Interviewer: What makes this patch of protein surface hard to bind? The target is an AbrB/MazE/SpoVT family DNA-binding domain-containing protein from Candidatus Verstraetearchaeota, and the binder is a minibinder of 92 residues.

Designer: The site mixes chemistries at close quarters. Greasy side chains, including an aromatic ring and several prolines, sit among lysines, an arginine and acidic residues, and a loop exposes polar backbone. A binder has to cover the grease without stranding charges or leaving polar groups unpaired. Everything we discuss, structures and outcomes alike, is a structural model's prediction: likely, but not verified by experiment.

Interviewer: These are the two chains.
Target sequence: MVMASMSKPPEKRLRLRRKEDTDKGIGKLNPSTMKYLQINEKFEVVVAGKKKLELRAFPLPDIPENEVWANAEEMRVQGLADNSIATIRKI
Starting binder sequence: PSKREIMLLYVRKLIEALKEAPSVEGIVERQKKAIEEVEREAPENVRELLLRVLENALESLERFKGRMNKKQAIMMLSVMQENGIESVLEEQ

Structure prediction before any mutation:
């Protein structure tokens, strides 16, 4: 796909998964999703227009393309339920 | 060739060389060597941009090296550095 000089990077609504074994500050996601979102380091998790988390990307091919896996306690503190939908975009 | 094409060639050549490393530690060392080579030898018009891309990826590699195997490290570096090229070019 041609990477046009757009004023805004792509974003996508993805399903959040609470994972006890994912370190705080880390968001695991599929490499193809990371490539589509143009993420090279960090991304934000946005719900209802508010930034809820800032996570460092860790690409793993076993993560479903429509999901982001994040630390369960970090999600709980921010009120982000397992399987909830959030907007993901690069920082 | 465009800046993008030159930078992609460097990154893709680097990724192929990383596949020959025997371990994640070897990948770290080869990434560092690639940074030194870019500093010395990359064309002036892309050198600083390439260094930013490679150094950002090295930082993440160092942070995660104890939590991933060789295959995962190469995948991370591939995605980060290709996306990084687009990111630094957008700032131009």
């Amino acid at each position: 796909m041609v990477m046009a000089s757009m004023s805004k990077p792509p974003e996508k609504r993805l399903r959040l998964r609470r994972k006890e074994d994912t370190d705080k500050g880390i968001g695991k996601l599929n490499p193809s999703t990371m490539k589509y979102l143009q993420i090279n380091e960090k991304f934000e998790v946005v719900v209802a227009g508010k930034k809820k988390l800032e996570l460092r990307a860790f690409p793993l091919p076993d993560i479903p393309e429509n999901e982001v896996w994040a630390n369960a306690e970090e999600m709980r503190v921010q009120g982000l339920a397992d399987n909830s939908i959030a907007t993901i975009r690069k920082i | 060739p465009s800046k993008r094409e030159i930078m992609l060639l460097y990154v893709r050549k680097l990724i192929e060389a990383l596949k020959e490393a025997p371990s994640v530690e070897g990948i770290v060392e080869r990434q560092k060597k690639a940074i030194e080579e870019v500093e010395r030898e990359a064309p002036e018009n892309v050198r600083e941009l390439l260094l930013r891309v490679l150094e950002n990826a090295l930082e993440s590699l160092e942070r995660f090296k104890g939590r991933m195997n060789k295959k995962q490290a190469i995948m991370m570096l591939s995605v980060m550095q290709e996306n990084g090229i687009e990111s630094v070019l957008e700032e131009q």
Where do they meet in the model?

Designer: Mostly through the binder's helices 3 and 4 and the loop between them. Helix 3 and that loop face the target's strand residues I26, R56 and F58, while helix 4 runs past P31, M34 and K35 and the loop from Q38 to E41. This starting design is the first parent sequence.

Interviewer: The first candidate joins N56Q on helix 3, R67E in the loop and N83D on helix 4. One edit lengthens an amide, one reverses a charge and one adds a charge. What happens?

Designer: The modelled interface deteriorates, so the parent sequence stays. In the parent, N56 grazes N40 and E41, R67 forms a salt bridge with D23, and N83 hydrogen-bonds to the backbone of M34 and I39 while resting against Q38, I39 and N40. With the edits, the model is unsure how the complex sits, so no new contacts can be trusted. E67 would probably repel D23, as both are acidic, but three edits together leave the blame unassigned.

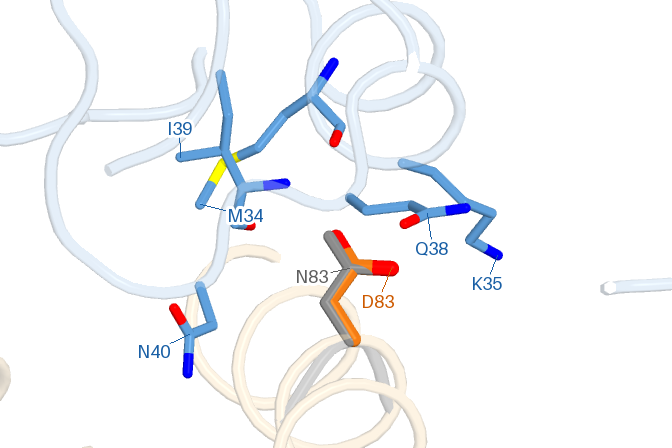
N83D in orange over the old gray side chain, laid onto the earlier pose, with target residues M34, K35, Q38, I39 and N40 in blue. Only one of the repeated predictions is pictured each time, with dashes for its possible hydrogen bonds; only those that persist from model to model count as bonds in the text.

Interviewer: Now R67Q+N83L. One removes a charge, the other swaps an amide for a greasy side chain of similar size.

Designer: This candidate is inferior by the score, and the parent sequence is kept. Q67 gives up the charge that pairs with D23, and L83 has no polar group to replace N83's hydrogen bonds to the M34 and I39 backbone. That second loss is a plausible cause, but the predicted placement is too uncertain to show it, and the pair doesn't say which edit matters.

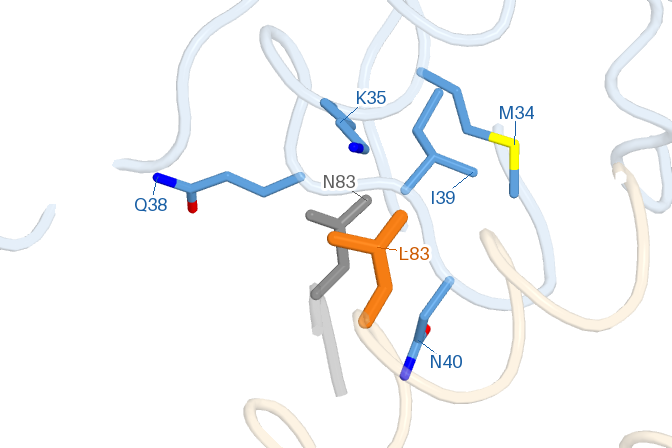
N83L, with target residues M34, K35, Q38, I39 and N40.

Interviewer: What about F64M+N83S+S87M? Helix 3 trades an aromatic ring for a flexible chain, and helix 4 gets a smaller polar residue and a larger greasy one.

Designer: Predicted affinity decreases, and the parent sequence is unchanged. F64 lies against I26, R56 and F58, N83 holds the loop as before, and S87 only brushes N40. None of these contacts can be confirmed afterwards, because the model gives no reliable arrangement. Serine may be too short to reach what asparagine reaches, though the other two edits could be just as responsible.

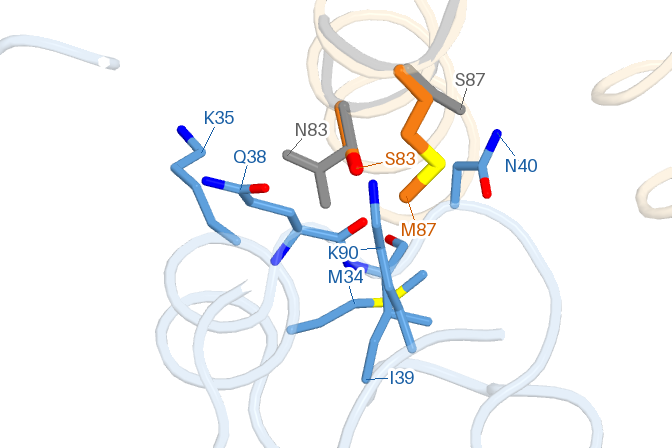
N83S and S87M laid onto the earlier pose, with target residues M34, K35, Q38, I39, N40 and K90.

Interviewer: Take R67Q alone, then. It gives up a charge beside an acidic residue.

Designer: The modelled interface improves by a large margin, and R67Q enters the parent sequence. The salt bridge from R67 to D23 goes, and Q67 rests against F58 instead. Elsewhere, N56 gains a hydrogen bond to the backbone of N40, E59 a salt bridge with R56, and S60 a hydrogen bond to R56. A neutral side chain probably suits the surface of F58 better than a charged one. Since the same edit fared worse alongside N83L, leucine at 83 looks harmful in the model.

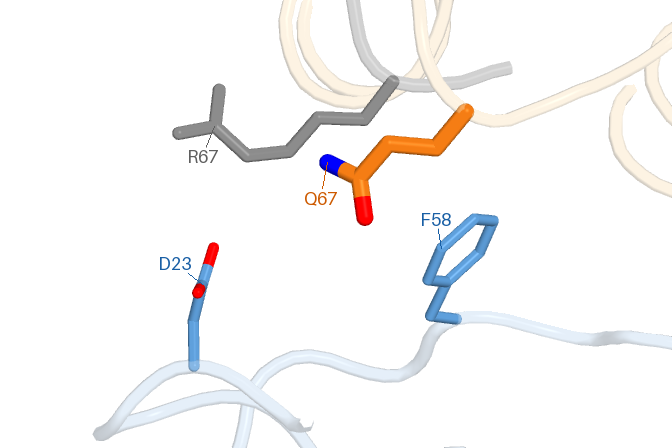
R67Q, with target residues D23 and F58.

Interviewer: Next comes R63I+F64Y+V79E: a charge lost and a hydroxyl added on helix 3, and an acid placed on helix 4.

Designer: It is far inferior by the score, so the parent sequence stands. The binder settles in a different position. R63 loses its salt bridge with D23, and I63 finds no steady partner. F64 leaves I26, R56, A57 and F58, while Y64 hydrogen-bonds to N30 and touches P31 and P61. V79 had rested on M34 and K35; E79 pairs with K28 and lies against F58 and L60. Losing the R63 charge pair may contribute, but the three effects can't be separated.

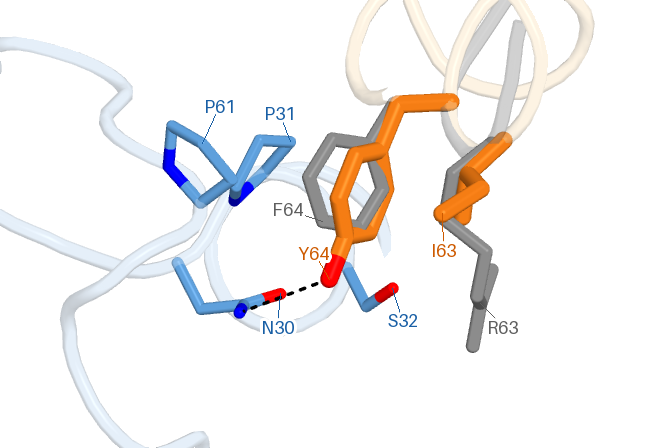
F64Y and R63I, with the old binder laid onto the new pose and target residues N30, P31, S32 and P61.

Interviewer: Then Q31K+Q72K, two new positive charges, one on helix 2 and one at the start of helix 4.

Designer: Predicted affinity decreases sharply, and neither edit is kept. Q31 has no steady contact with the target to begin with, while Q72 skims L60 and P61. The edited complex isn't placed with any certainty. A lysine at 72 may sit poorly beside those nonpolar residues, though K31 can't be cleared.

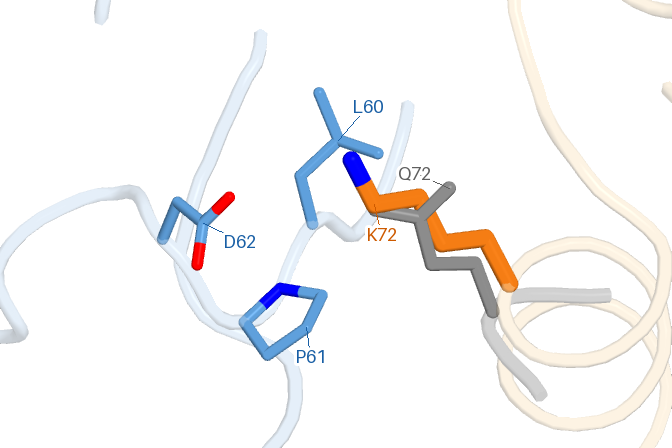
Q72K, with target residues L60, P61 and D62.

Interviewer: F64R by itself puts a long, charged side chain where a ring was.

Designer: The modelled interface deteriorates badly, and the parent sequence keeps its phenylalanine. F64 covers I26, R56, A57 and F58. In the candidate the binder shifts to another pose, where R64 touches L60 and P61 and forms a salt bridge with D62. The likely reason is that a charged chain can't replace an aromatic ring among greasy neighbors. Here the edit stands alone, so the effect belongs to it.

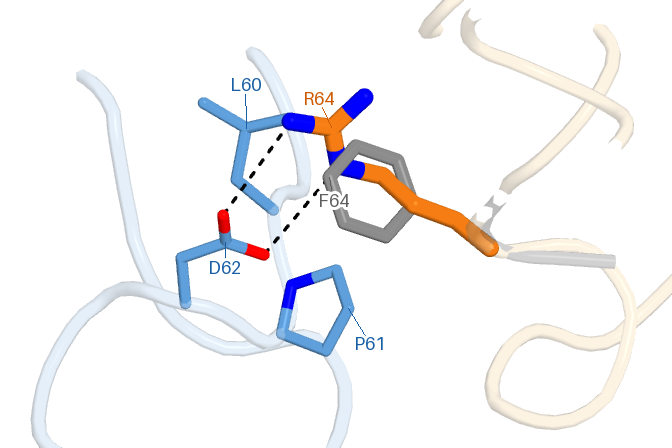
F64R, with the old binder laid onto the new pose and target residues L60, P61 and D62.

Interviewer: Would a ring with a hydroxyl do? This candidate is F64Y+G84H, the second edit adding bulk on helix 4.

Designer: By the score it is far inferior, and the parent sequence remains. The binder again moves. Y64 leaves the I26 and F58 patch for L60, P61 and D62, with a hydrogen bond to D62. G84 had just met N40, and H84 has no lasting contact. Tyrosine's polar hydroxyl may favor the acidic partner over the greasy patch, but H84 could also be forcing the change.

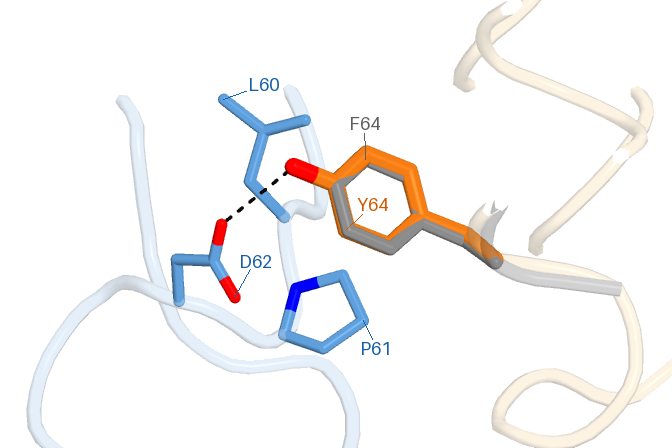
F64Y, with the old binder laid onto the new pose and target residues L60, P61 and D62.

Interviewer: E59L+F64I makes helix 3 greasier but removes both an acid and a ring.

Designer: There is a large predicted loss of affinity, so both original residues stay. E59 has a salt bridge with R56, although it also lies near the like-charged E41, and F64 covers its usual patch. No dependable pose replaces that arrangement. Leucine can't pair with R56's charge, which may be part of the cost, and isoleucine's part is unresolved.

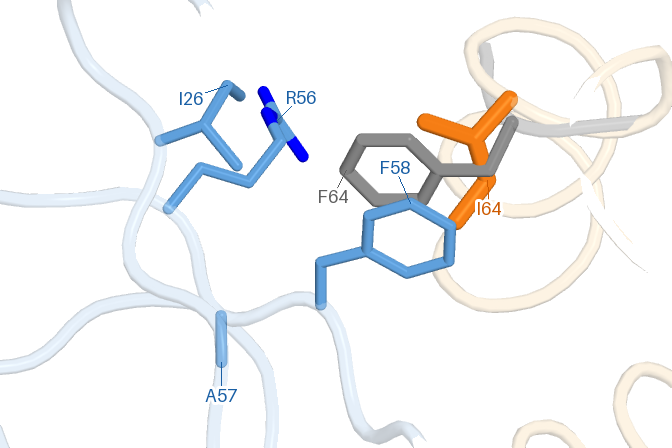
F64I laid onto the earlier pose, with target residues I26, R56, A57 and F58.

Interviewer: M68H+Q72R+E82A changes the loop and helix 4 together.

Designer: The modelled interface deteriorates strongly, and the parent sequence is retained. M68 rests on F58, Q72 skirts L60 and P61, and E82 forms a salt bridge with K35. Alanine certainly can't keep that charge pair, which may explain some of the loss. The new contacts are too uncertain to read, and nothing isolates one edit from the others.

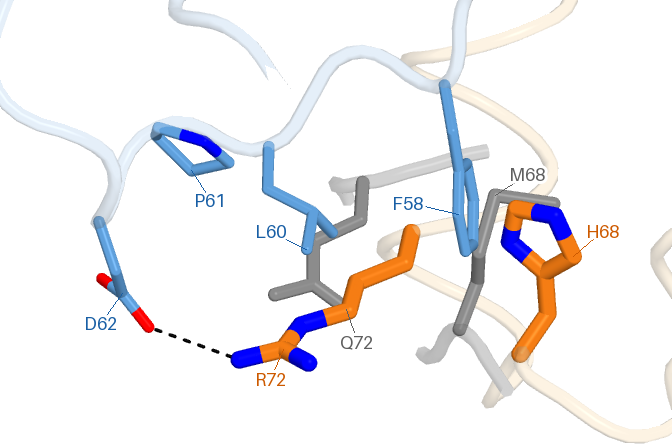
Q72R and M68H, with target residues F58, L60, P61 and D62.

Interviewer: Now N83V alone. It is compact and greasy, with no amide.

Designer: It proves far inferior by the score, and N83 stays in the parent sequence. V83 still lies against Q38, I39 and N40, and adds K35, but the hydrogen bonds to the backbone of M34 and I39 vanish. So do N56's hydrogen bond to N40 and E59's salt bridge with R56. Valine's side chain can't hydrogen-bond, which probably matters more here than the contact it retains.

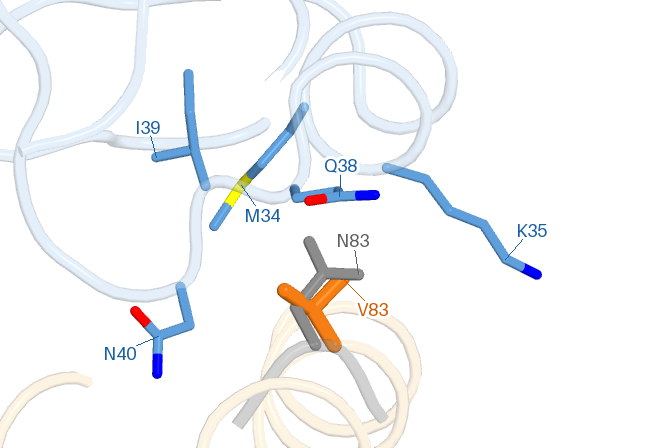
N83V, with target residues M34, K35, Q38, I39 and N40.

Interviewer: Q67R+E90A brings the loop's arginine back and removes an acid near the end of helix 4.

Designer: Predicted affinity decreases by a wide margin, so neither edit is carried forward. R67 recovers its salt bridge with D23, but the pose shifts and the contacts that N56, E59 and S60 make with N40 and R56 disappear. E90's salt bridge with K90 is lost too, and A90 makes no steady contact. The return of arginine's charge near F58 is a likely contributor, given the effect of R67Q alone; E90A's share is unknown.

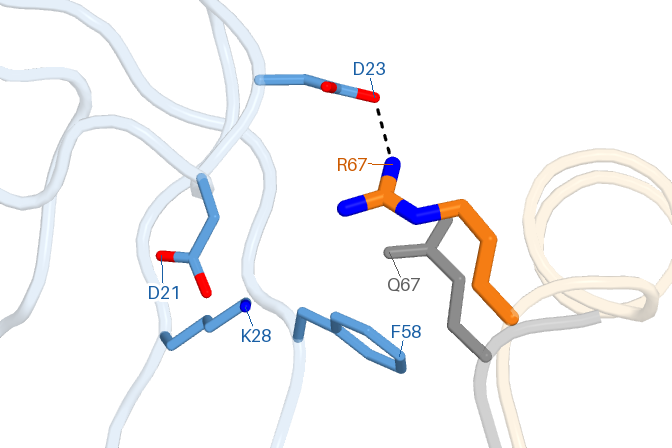
Q67R, with target residues D21, D23, K28 and F58.

Interviewer: Q72N+M80I makes two modest changes on helix 4: a shorter amide and a branched greasy side chain.

Designer: The modelled interface improves, and both edits join the parent sequence. Q72 and M80 make only marginal contact before, with L60 and P61 and with M34 and N40. Afterwards N72 rests on P61 and I80 on M34. E59 also lies against R56, while M75 lets go of P61. Firmer nonpolar contact with M34 is a reasonable explanation, but the two edits share the credit.

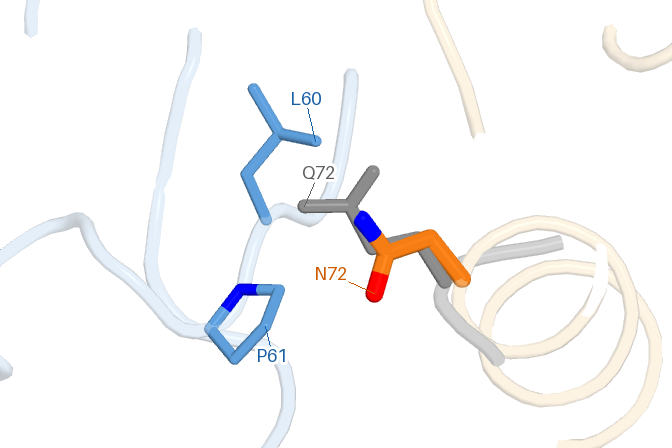
Q72N, with target residues L60 and P61.

Interviewer: And P1M+R30K+M75E? The first two lie at the chain's start and on helix 2; the third puts an acid on helix 4.

Designer: This candidate is superior by the score and becomes the parent sequence. Positions 1 and 30 have no steady target contact before or after, and residue 75 rests on P31 either way. The visible change is at R63, which leaves the like-charged R56 for a salt bridge with D23 and contact with I26. Opposite charges meeting should help, but the contacts don't show how these edits bring it about. N72 also loses its contact with P61.

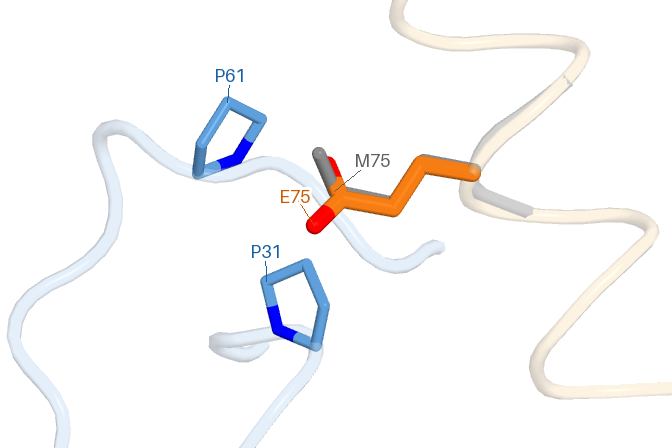
M75E, with target residues P31 and P61.

Interviewer: M68I+S87I offers two branched greasy side chains, one in the loop and one on helix 4.

Designer: The modelled interface deteriorates greatly, and the parent sequence holds. M68 lies on F58, and S87 lightly meets N40 and K90. With both edits the model can't place the complex reliably. Isoleucine is stiffer than methionine and may follow F58 less well, but S87I is an equally open suspect.

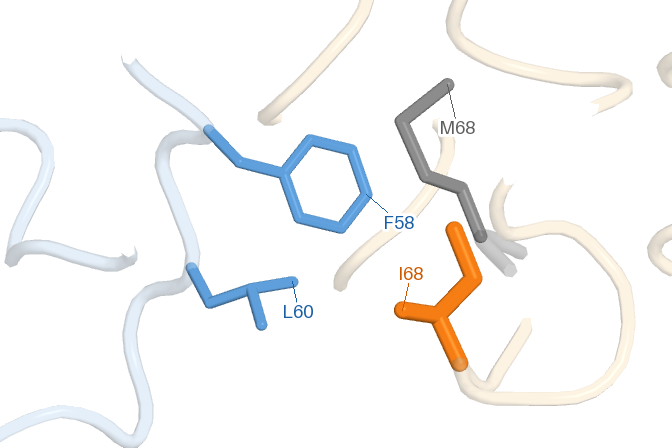
M68I, with target residues F58 and L60.

Interviewer: What does S87A do, simply trimming off a hydroxyl?

Designer: Predicted affinity is essentially unchanged, so the parent sequence stays as it is. A87 keeps a slight contact with N40 but not K90, while E90 gains a salt bridge with K90. The serine hydroxyl had little to lose here, which fits the level result.

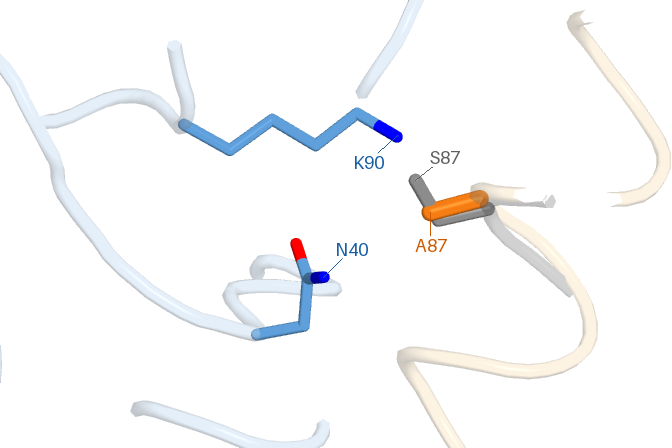
S87A, with target residues N40 and K90.

Interviewer: Which sequence comes out best overall?

Designer: The one carrying R67Q, Q72N, M80I, P1M, R30K and M75E, predicted to be far superior to the start.
Final binder sequence: MSKREIMLLYVRKLIEALKEAPSVEGIVEKQKKAIEEVEREAPENVRELLLRVLENALESLERFKGQMNKKNAIEMLSVIQENGIESVLEEQ

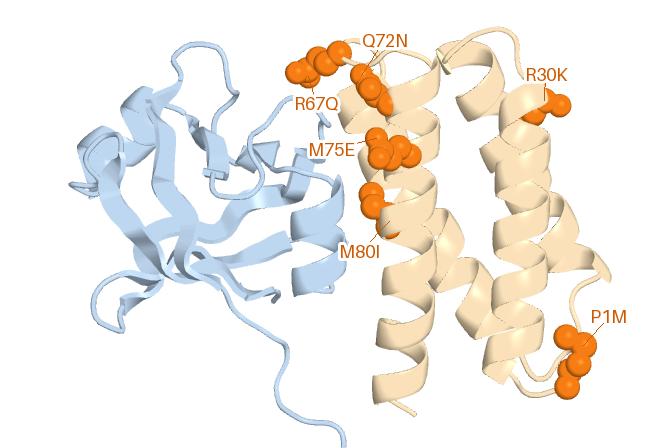
The whole final complex, target pale blue and binder pale orange, with the side chains that differ from the start as orange spheres.

Interviewer: So what does this target want from a binder?

Designer: The predictions favor an aromatic, uncharged residue at 64, against I26, R56, A57 and F58. Arginine fails there alone; methionine, tyrosine and isoleucine fail only in company, so their own cost is less certain. At 83 they favor asparagine, whose side chain hydrogen-bonds to the backbone of M34 and I39. Greasy replacements look costly, while aspartate and serine were tried only within losing groups.

Beside F58, neutral glutamine at 67 is preferred to arginine, and methionine at 68 is the safe choice, though its replacements never appeared alone. Around R56, an acid at 59 and small polar residues at 56 and 60 form a network worth preserving, and R63 does best facing D23. Along helix 4, greasy residues at 79 and 80 suit M34, and glutamate is tolerated at 75 beside P31. Position 87 accepts alanine, but larger greasy residues there came only with losing edits.

What to avoid, on these predictions, is charge set against the F58 patch, and greasy side chains where the loop's backbone needs a polar partner. A new salt bridge is no guarantee either: R64 finds D62, and the modelled interface is still much worse.